Researcher: The target is a protein tyrosine phosphatase: MAFDHILVVCVGNICRSPMAEALLKQRFPNKTIDSAGVGALVGHPADPAALEIMSKQQIDITNHVAKQIDEQLAKKADLIFTMSDGQTKWIEERWPFCRGKTFKLGHWIDKDIADPYKHEISAFETAHQDIVDGLEQWADKIG

The starting minibinder is: MKLTEKQRKAARSALNAGIMQKKFKPEVEGSADELAVEALVKYYGYSEALAKEMLEAYKKEQQ

Modelled complex:
Amino acid sequence: MAFDHILVVCVGNICRSPMAEALLKQRFPNKTIDSAGVGALVGHPADPAALEIMSKQQIDITNHVAKQIDEQLAKKADLIFTMSDGQTKWIEERWPFCRGKTFKLGHWIDKDIADPYKHEISAFETAHQDIVDGLEQWADKIG
Amino acid sequence: MKLTEKQRKAARSALNAGIMQKKFKPEVEGSADELAVEALVKYYGYSEALAKEMLEAYKKEQQ
Repeated sequence: MAFDHILVVCVGNICRSPMAEALLKQRFPNKTIDSAGVGALVGHPADPAALEIMSKQQIDITNHVAKQIDEQLAKKADLIFTMSDGQTKWIEERWPFCRGKTFKLGHWIDKDIADPYKHEISAFETAHQDIVDGLEQWADKIG
Repeated sequence: MKLTEKQRKAARSALNAGIMQKKFKPEVEGSADELAVEALVKYYGYSEALAKEMLEAYKKEQQ
């Protein structure tokens, strides 16, 4: 089963989903990976803490520009990752065609990935590690 | 006040962000409107006074 287009969603599209997008691009260089937010700070780059964490991993996300999820982005995606059960529900209620292709990233580790927004860098480091752990469990399933 | 297109887009994004932040993290300090003003100041670079005026004007357009 081929997932050619993956969309990663969080709230603001500046903290969690830019990191997850970059990690997915690194793991799956031949796929189209994108990100968006349900309440995006449209036009803004990634949070400075996310930039710092990714830079330590030798990953440059300085070109990220936050955007709002819409029907077109949701339709293009073969797979949609969210940070929580609440975000999954919100997307599926708005766009019922997303049922069956929307899953929280932390599904296989039985946790939501907490929002580090307005918190210290240690909260961003925790979110980053949870993203890594969730992605690792998804990797063989995505292909 | 009369919003420019740039100001309208910023106000819309900031207000939606504040609403969604409260929805998914209700313990965050401040109302959705206060969070929107903070976003307009911190992320979009407007003064606090102008941000408040922009948000009020945008909300009136939605009535």

Modeller: All structures and effects here come from comparing computed models of the complex, not from measurement.

Researcher: What does S13M+A17D, in the binder's first helix, do?

Modeller: Predicted affinity decreases, so the starting design remains the baseline. Two small side chains give way to a long hydrophobic one and a negatively charged one. Neither design has a reliable placement on the target, so no contact explains the loss.

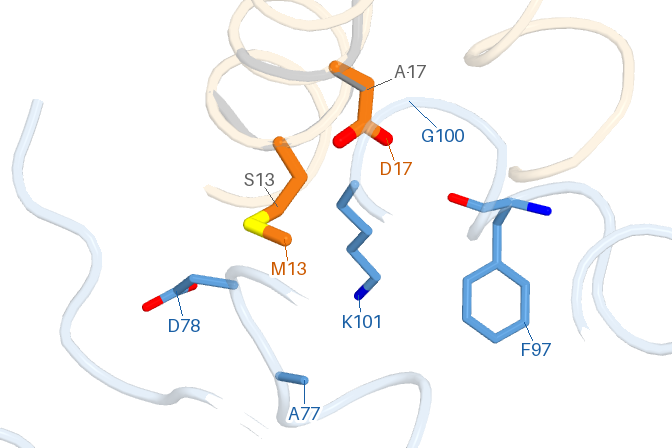
S13M+A17D near target A77, D78, F97 and K101, with the old binder laid onto the new pose; old side chains are gray, new ones orange and target residues blue. In every panel, a dashed line is a polar contact in that particular model; the text counts only contacts that most of the models share.

Researcher: And N16Q+V28D?

Modeller: Predicted affinity is essentially unchanged, and the baseline stays. The amide at position 16 in the first helix reaches one carbon farther, and a hydrophobic loop residue turns acidic, but where the binder sits remains uncertain.

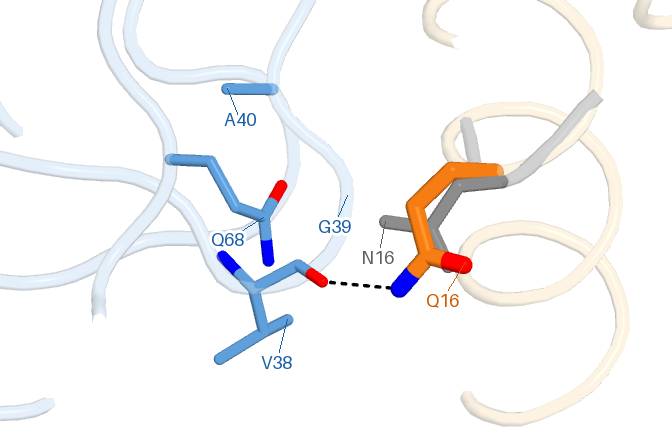
N16Q with target V38, G39, A40 and Q68.

Researcher: What about V28L+E38R?

Modeller: It leaves predicted affinity about the same, and neither mutation is kept. Leucine enlarges the loop residue, while arginine reverses a charge on the binder's second helix. No dependable binding mode emerges.

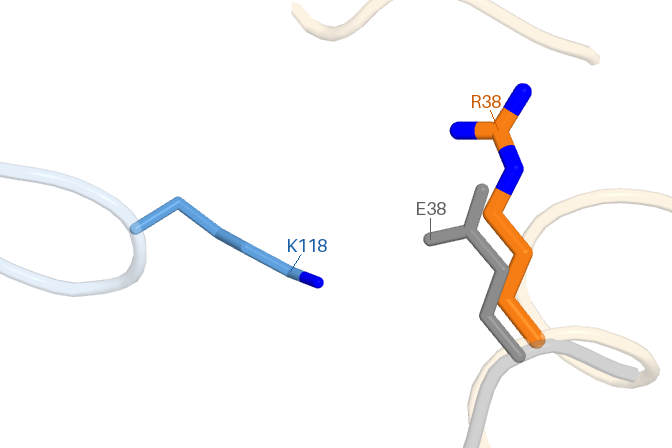
E38R with target K118.

Researcher: How does F24S fare?

Modeller: Predicted affinity decreases. Serine replaces an aromatic ring at the end of the first helix with a small polar group. Lost hydrophobic surface could matter, though that is an inference from chemistry, without trustworthy contacts.

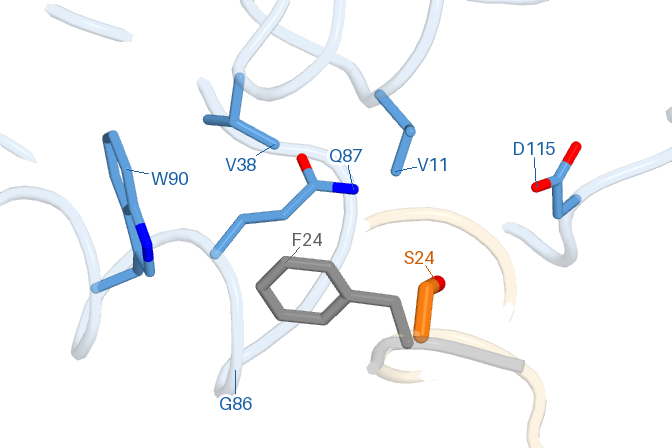
F24S among target V11, V38, G86, Q87 and W90.

Researcher: What happens with L35R+Y43T in the second helix?

Modeller: This mutant shows a decrease in predicted affinity. A hydrophobic leucine becomes charged, and a large aromatic becomes a short, branched residue less suited to helices. The docking is unresolved, and either mutation could be responsible.

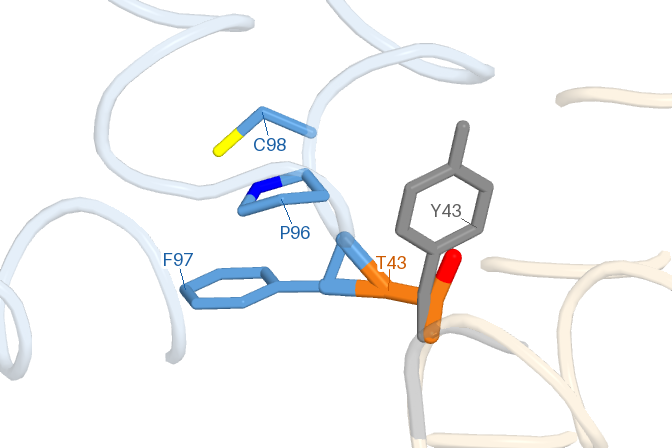
Y43T near target P96, F97 and C98, with the old binder laid onto the new pose.

Researcher: And two tryptophans, N16W+M20W?

Modeller: They decrease predicted affinity. These positions lie about a turn apart on the first helix, so two bulky, rigid rings might crowd that face. The complex is too uncertain to confirm it.

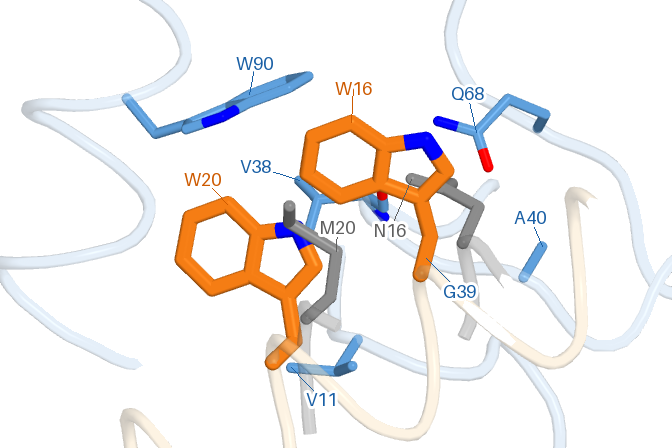
N16W+M20W with target V11, V38, Q68 and W90.

Researcher: What does F24Q+Y44V give?

Modeller: A decrease in predicted affinity. Each mutation removes an aromatic ring, one from the first helix and one from the second. The result echoes F24S, but with two changes and no settled orientation, I cannot assign it to position 24.

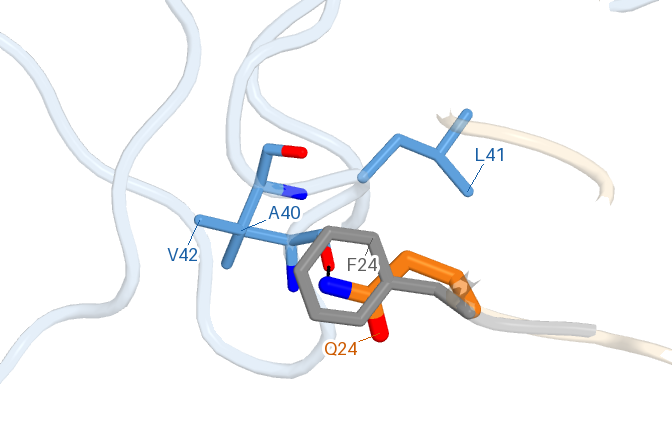
F24Q near target A40, L41 and V42, with the old binder laid onto the new pose.

Researcher: How about Y43L+Y44M?

Modeller: Predicted affinity decreases here too. Both replacements are hydrophobic, but they lack the flat rings and hydroxyls of the binder's adjacent tyrosines. Hydrophobicity alone may be insufficient for this pair, although there are no reliable contacts to judge from.

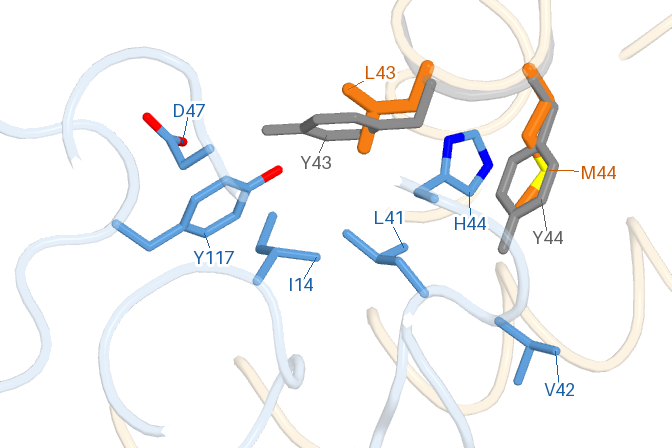
Y43L+Y44M with target I14, L41, V42, H44, D47 and Y117.

Researcher: What does K25H do in the loop after the first helix?

Modeller: Predicted affinity holds roughly steady. This mutant does have a defined placement, with binder H25 resting against target D115 and hydrogen bonding to it. The baseline offers no dependable contacts for comparison, and since the new ones bring no clear gain, lysine stays.

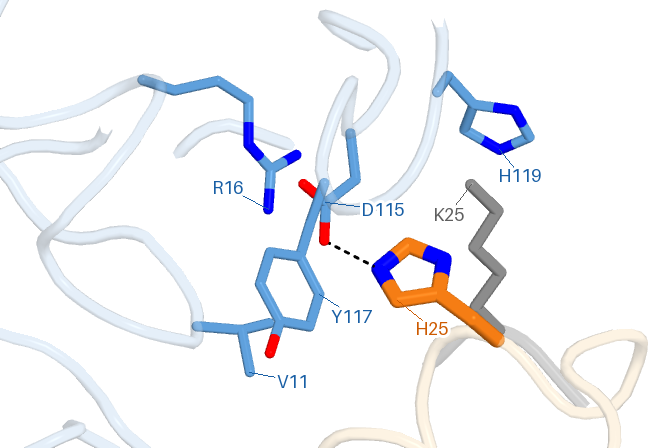
K25H with target V11, R16, D115, Y117 and H119.

Researcher: And Y44E alone?

Modeller: Predicted affinity decreases. This isolates position 44 on the second helix, suggesting that a large, uncharged aromatic suits it better than a carboxylate. Neither design is placed firmly enough to show why.

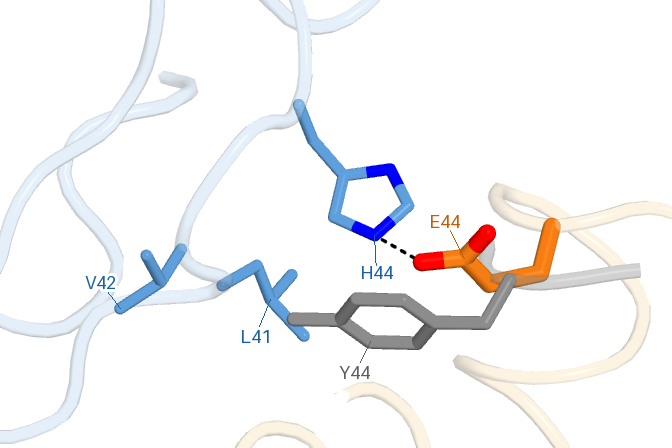
Y44E with target L41, V42 and H44.

Researcher: What comes of N16L+A39L?

Modeller: There is no appreciable change in predicted affinity. Adding a leucine to each of the first two helices supplies hydrophobic surface without settling how the binder docks. The baseline is still the starting design.

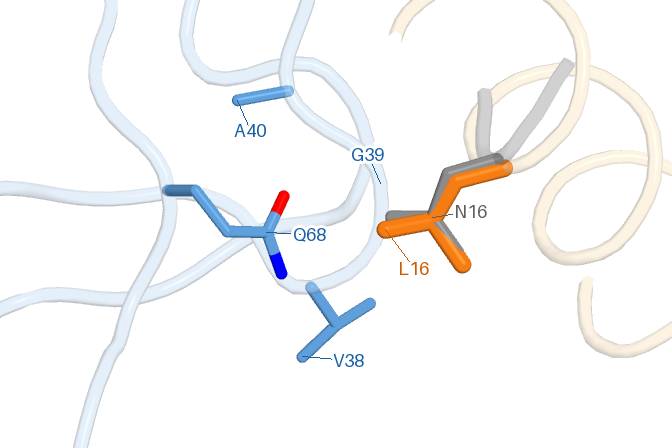
N16L with target V38, G39, A40 and Q68.

Researcher: What about A17F?

Modeller: Predicted affinity increases greatly, and this mutant becomes the baseline. Where the alanine version has no defined placement, binder F17 extends from the first helix to lie against target G12, L41 and Y117. Glycine leaves room for a ring to approach, while leucine and tyrosine offer hydrophobic surfaces. Phenylalanine probably anchors the binder by filling a space that alanine's methyl group cannot.

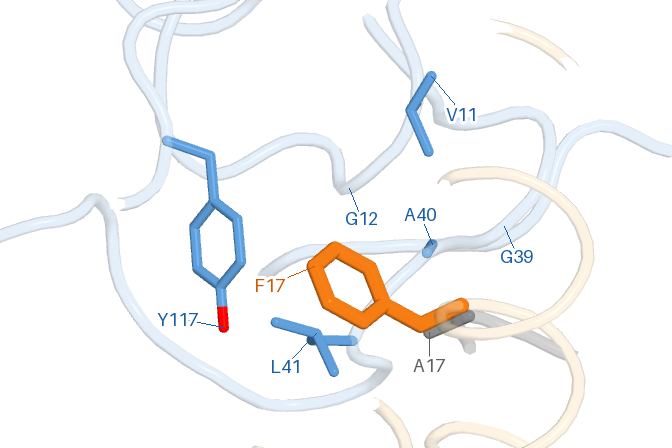
A17F among target V11, G12, G39, L41 and Y117.

Researcher: On that baseline, what does S31D do?

Modeller: Predicted affinity stays about level, so the mutation is dropped. Neither serine nor aspartate at this loop position touches the target consistently. Elsewhere, binder Q21 gains a hydrogen bond to target D115, without evident benefit.

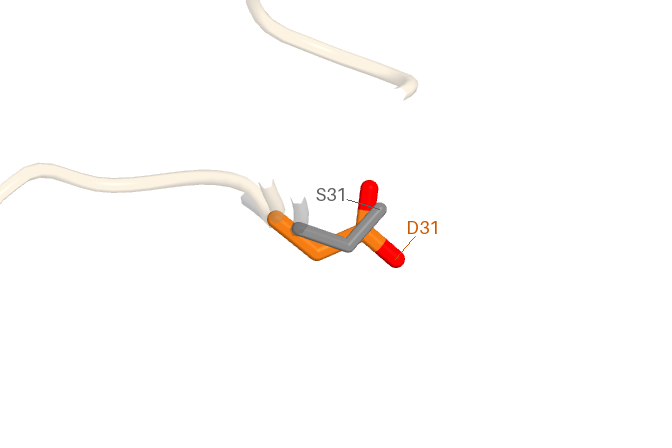
S31D, with no target residue close enough to be drawn.

Researcher: And Q21L+Y43I?

Modeller: The pair increases predicted affinity, and both mutations join the baseline. On the first helix, binder Q21 touches target V11, whereas L21 lies against target Y117, a reasonable aromatic partner for leucine. On the second, binder Y43 contacts target I14, L41, H44 and Y117 and hydrogen bonds to D47. The smaller isoleucine keeps only target L41 and H44, adding a backbone hydrogen bond to H44. The leucine may outweigh those losses, but neither mutation appears alone.

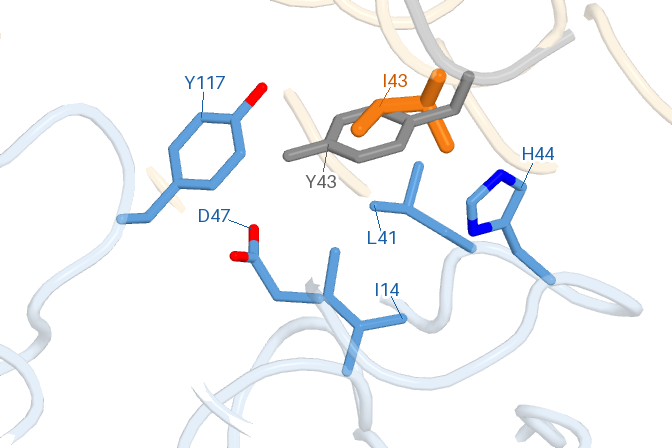
Y43I with target I14, L41, H44, D47 and Y117.

Researcher: How does F17Y compare?

Modeller: Predicted affinity decreases, so phenylalanine stays. Both rings touch target V11, G12, G39, L41 and Y117, so the contacts alone do not explain the difference. The added hydroxyl makes no modelled hydrogen bond to the target, and may be costly to bury in this largely nonpolar spot.

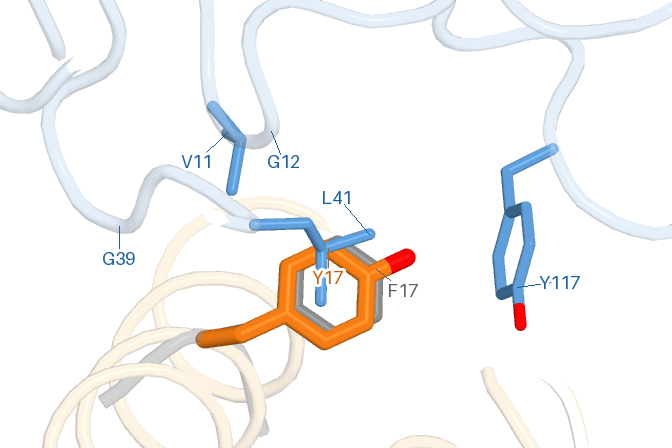
F17Y among target V11, G12, G39, L41 and Y117.

Researcher: What about F17M+L35I?

Modeller: Predicted affinity decreases sharply. Binder M17 retains target G39, L41 and Y117 but loses V11 and G12. On the second helix, binder L35 only grazes target K118, and I35 has no persistent contact. A flexible methionine plausibly fills the site less well than a flat ring, though isoleucine, which favors helices less than leucine, may contribute.

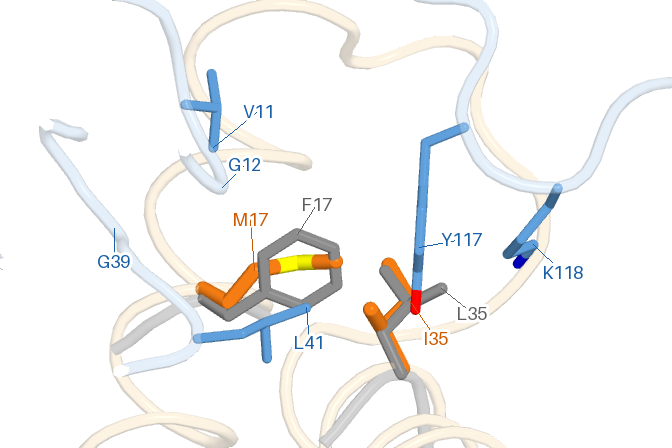
F17M+L35I with target V11, G12, G39, L41, Y117 and K118.

Researcher: What is the effect of N16Q+L21R?

Modeller: A large decrease in predicted affinity, so the baseline stands. Binder Q16 keeps asparagine's hydrogen bond to the target V38 backbone and touches target G39, but loses the bond to target Q68. Binder R21 still meets target Y117 and adds a salt bridge to D115. Meanwhile, binder F24 loses contact with target V11, and binder K25 loses its hydrogen bond to the target D115 backbone. The longer side chains may displace their neighbors, costing more than the salt bridge returns.

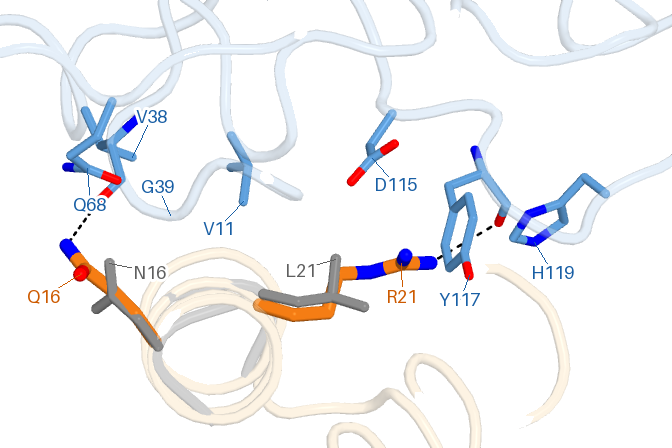
N16Q+L21R with target V38, G39, Q68, D115 and Y117.

Researcher: And K23Y+I43Y?

Modeller: Predicted affinity hardly moves, and neither mutation is carried forward. Lysine and tyrosine at position 23 in the first helix both lean on target W90. Restoring binder Y43 keeps isoleucine's contacts and recovers target I14, Y117 and the hydrogen bond to D47. The contacts do not explain why this broader interface brings no gain.

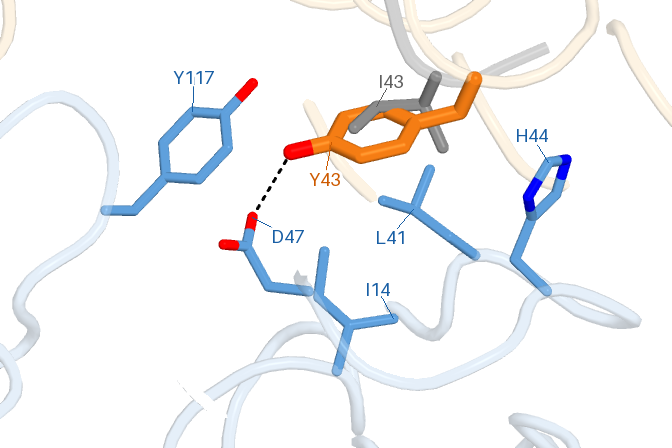
I43Y in the K23Y+I43Y mutant, with target I14, L41, H44, D47 and Y117.

Researcher: What does G30E+I43Y do?

Modeller: Predicted affinity increases, making this the new baseline. Binder G30 in the loop has no lasting target contact, while E30 forms a salt bridge with target K118. Binder Y43 again adds packing against target I14 and Y117 and a hydrogen bond to D47. Since I43Y brings no gain alongside K23Y, the new charge pair is a plausible source, but G30E is never seen alone and K23Y could mask a benefit from tyrosine 43.

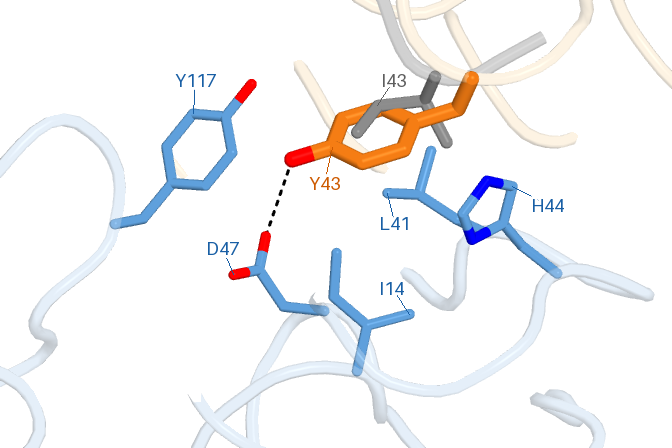
I43Y in the G30E+I43Y mutant, with target I14, L41, H44, D47 and Y117.

Researcher: Which design is best overall?

Modeller: The one carrying A17F+Q21L+G30E, with position 43 back to its original tyrosine. Its predicted affinity is far above that of the start, and its interface is modelled with confidence.

Its sequence is: MKLTEKQRKAARSALNFGIMLKKFKPEVEESADELAVEALVKYYGYSEALAKEMLEAYKKEQQ

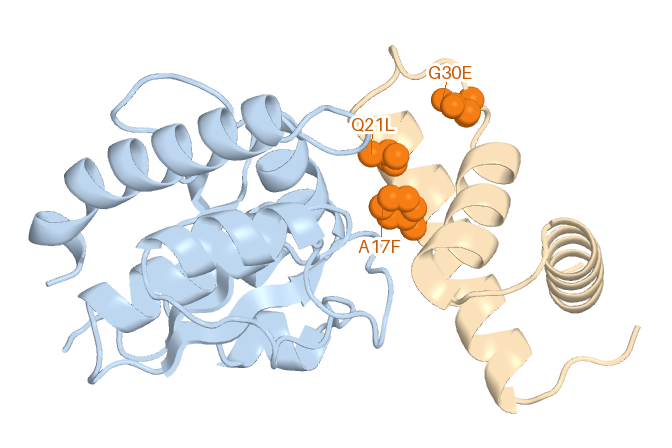
The whole final complex, with the target pale blue, the binder pale orange and the side chains of A17F+Q21L+G30E as orange spheres.

Researcher: What does this target want from a binder?

Modeller: The predictions most clearly favor phenylalanine at binder position 17, against target loop residues V11, G12, L41 and Y117. Hydrophobic side chains on the same helix extend that patch: binder M20 meets target V38, G39 and W90, binder L21 meets target Y117, and binder F24 spans target V11, V38, G86, Q87 and W90.

On the second helix, tyrosines combine packing with hydrogen bonds. Binder Y43 covers target I14, L41, H44 and Y117 and bonds to H44 and D47, though isoleucine is also tolerated there. Binder Y44 rests on target L41 and bonds to the V42 backbone.

Around this core, the favored design has matched polar groups. The short amide of binder N16 bonds to target Q68 and the V38 backbone, and binder K25 bonds to target H119 and the backbones of D115 and Y117. The binder's acidic E30 and E38 both pair with target K118.

The predictions argue against alanine or tyrosine at binder position 17, serine at 24 and glutamate at 44. Methionine or aspartate at 17, arginine at 21 and tryptophans at 16 and 20 also look unfavorable, though only paired mutations support that. An added hydrogen bond or salt bridge does not guarantee higher predicted affinity, particularly when neighboring contacts are lost.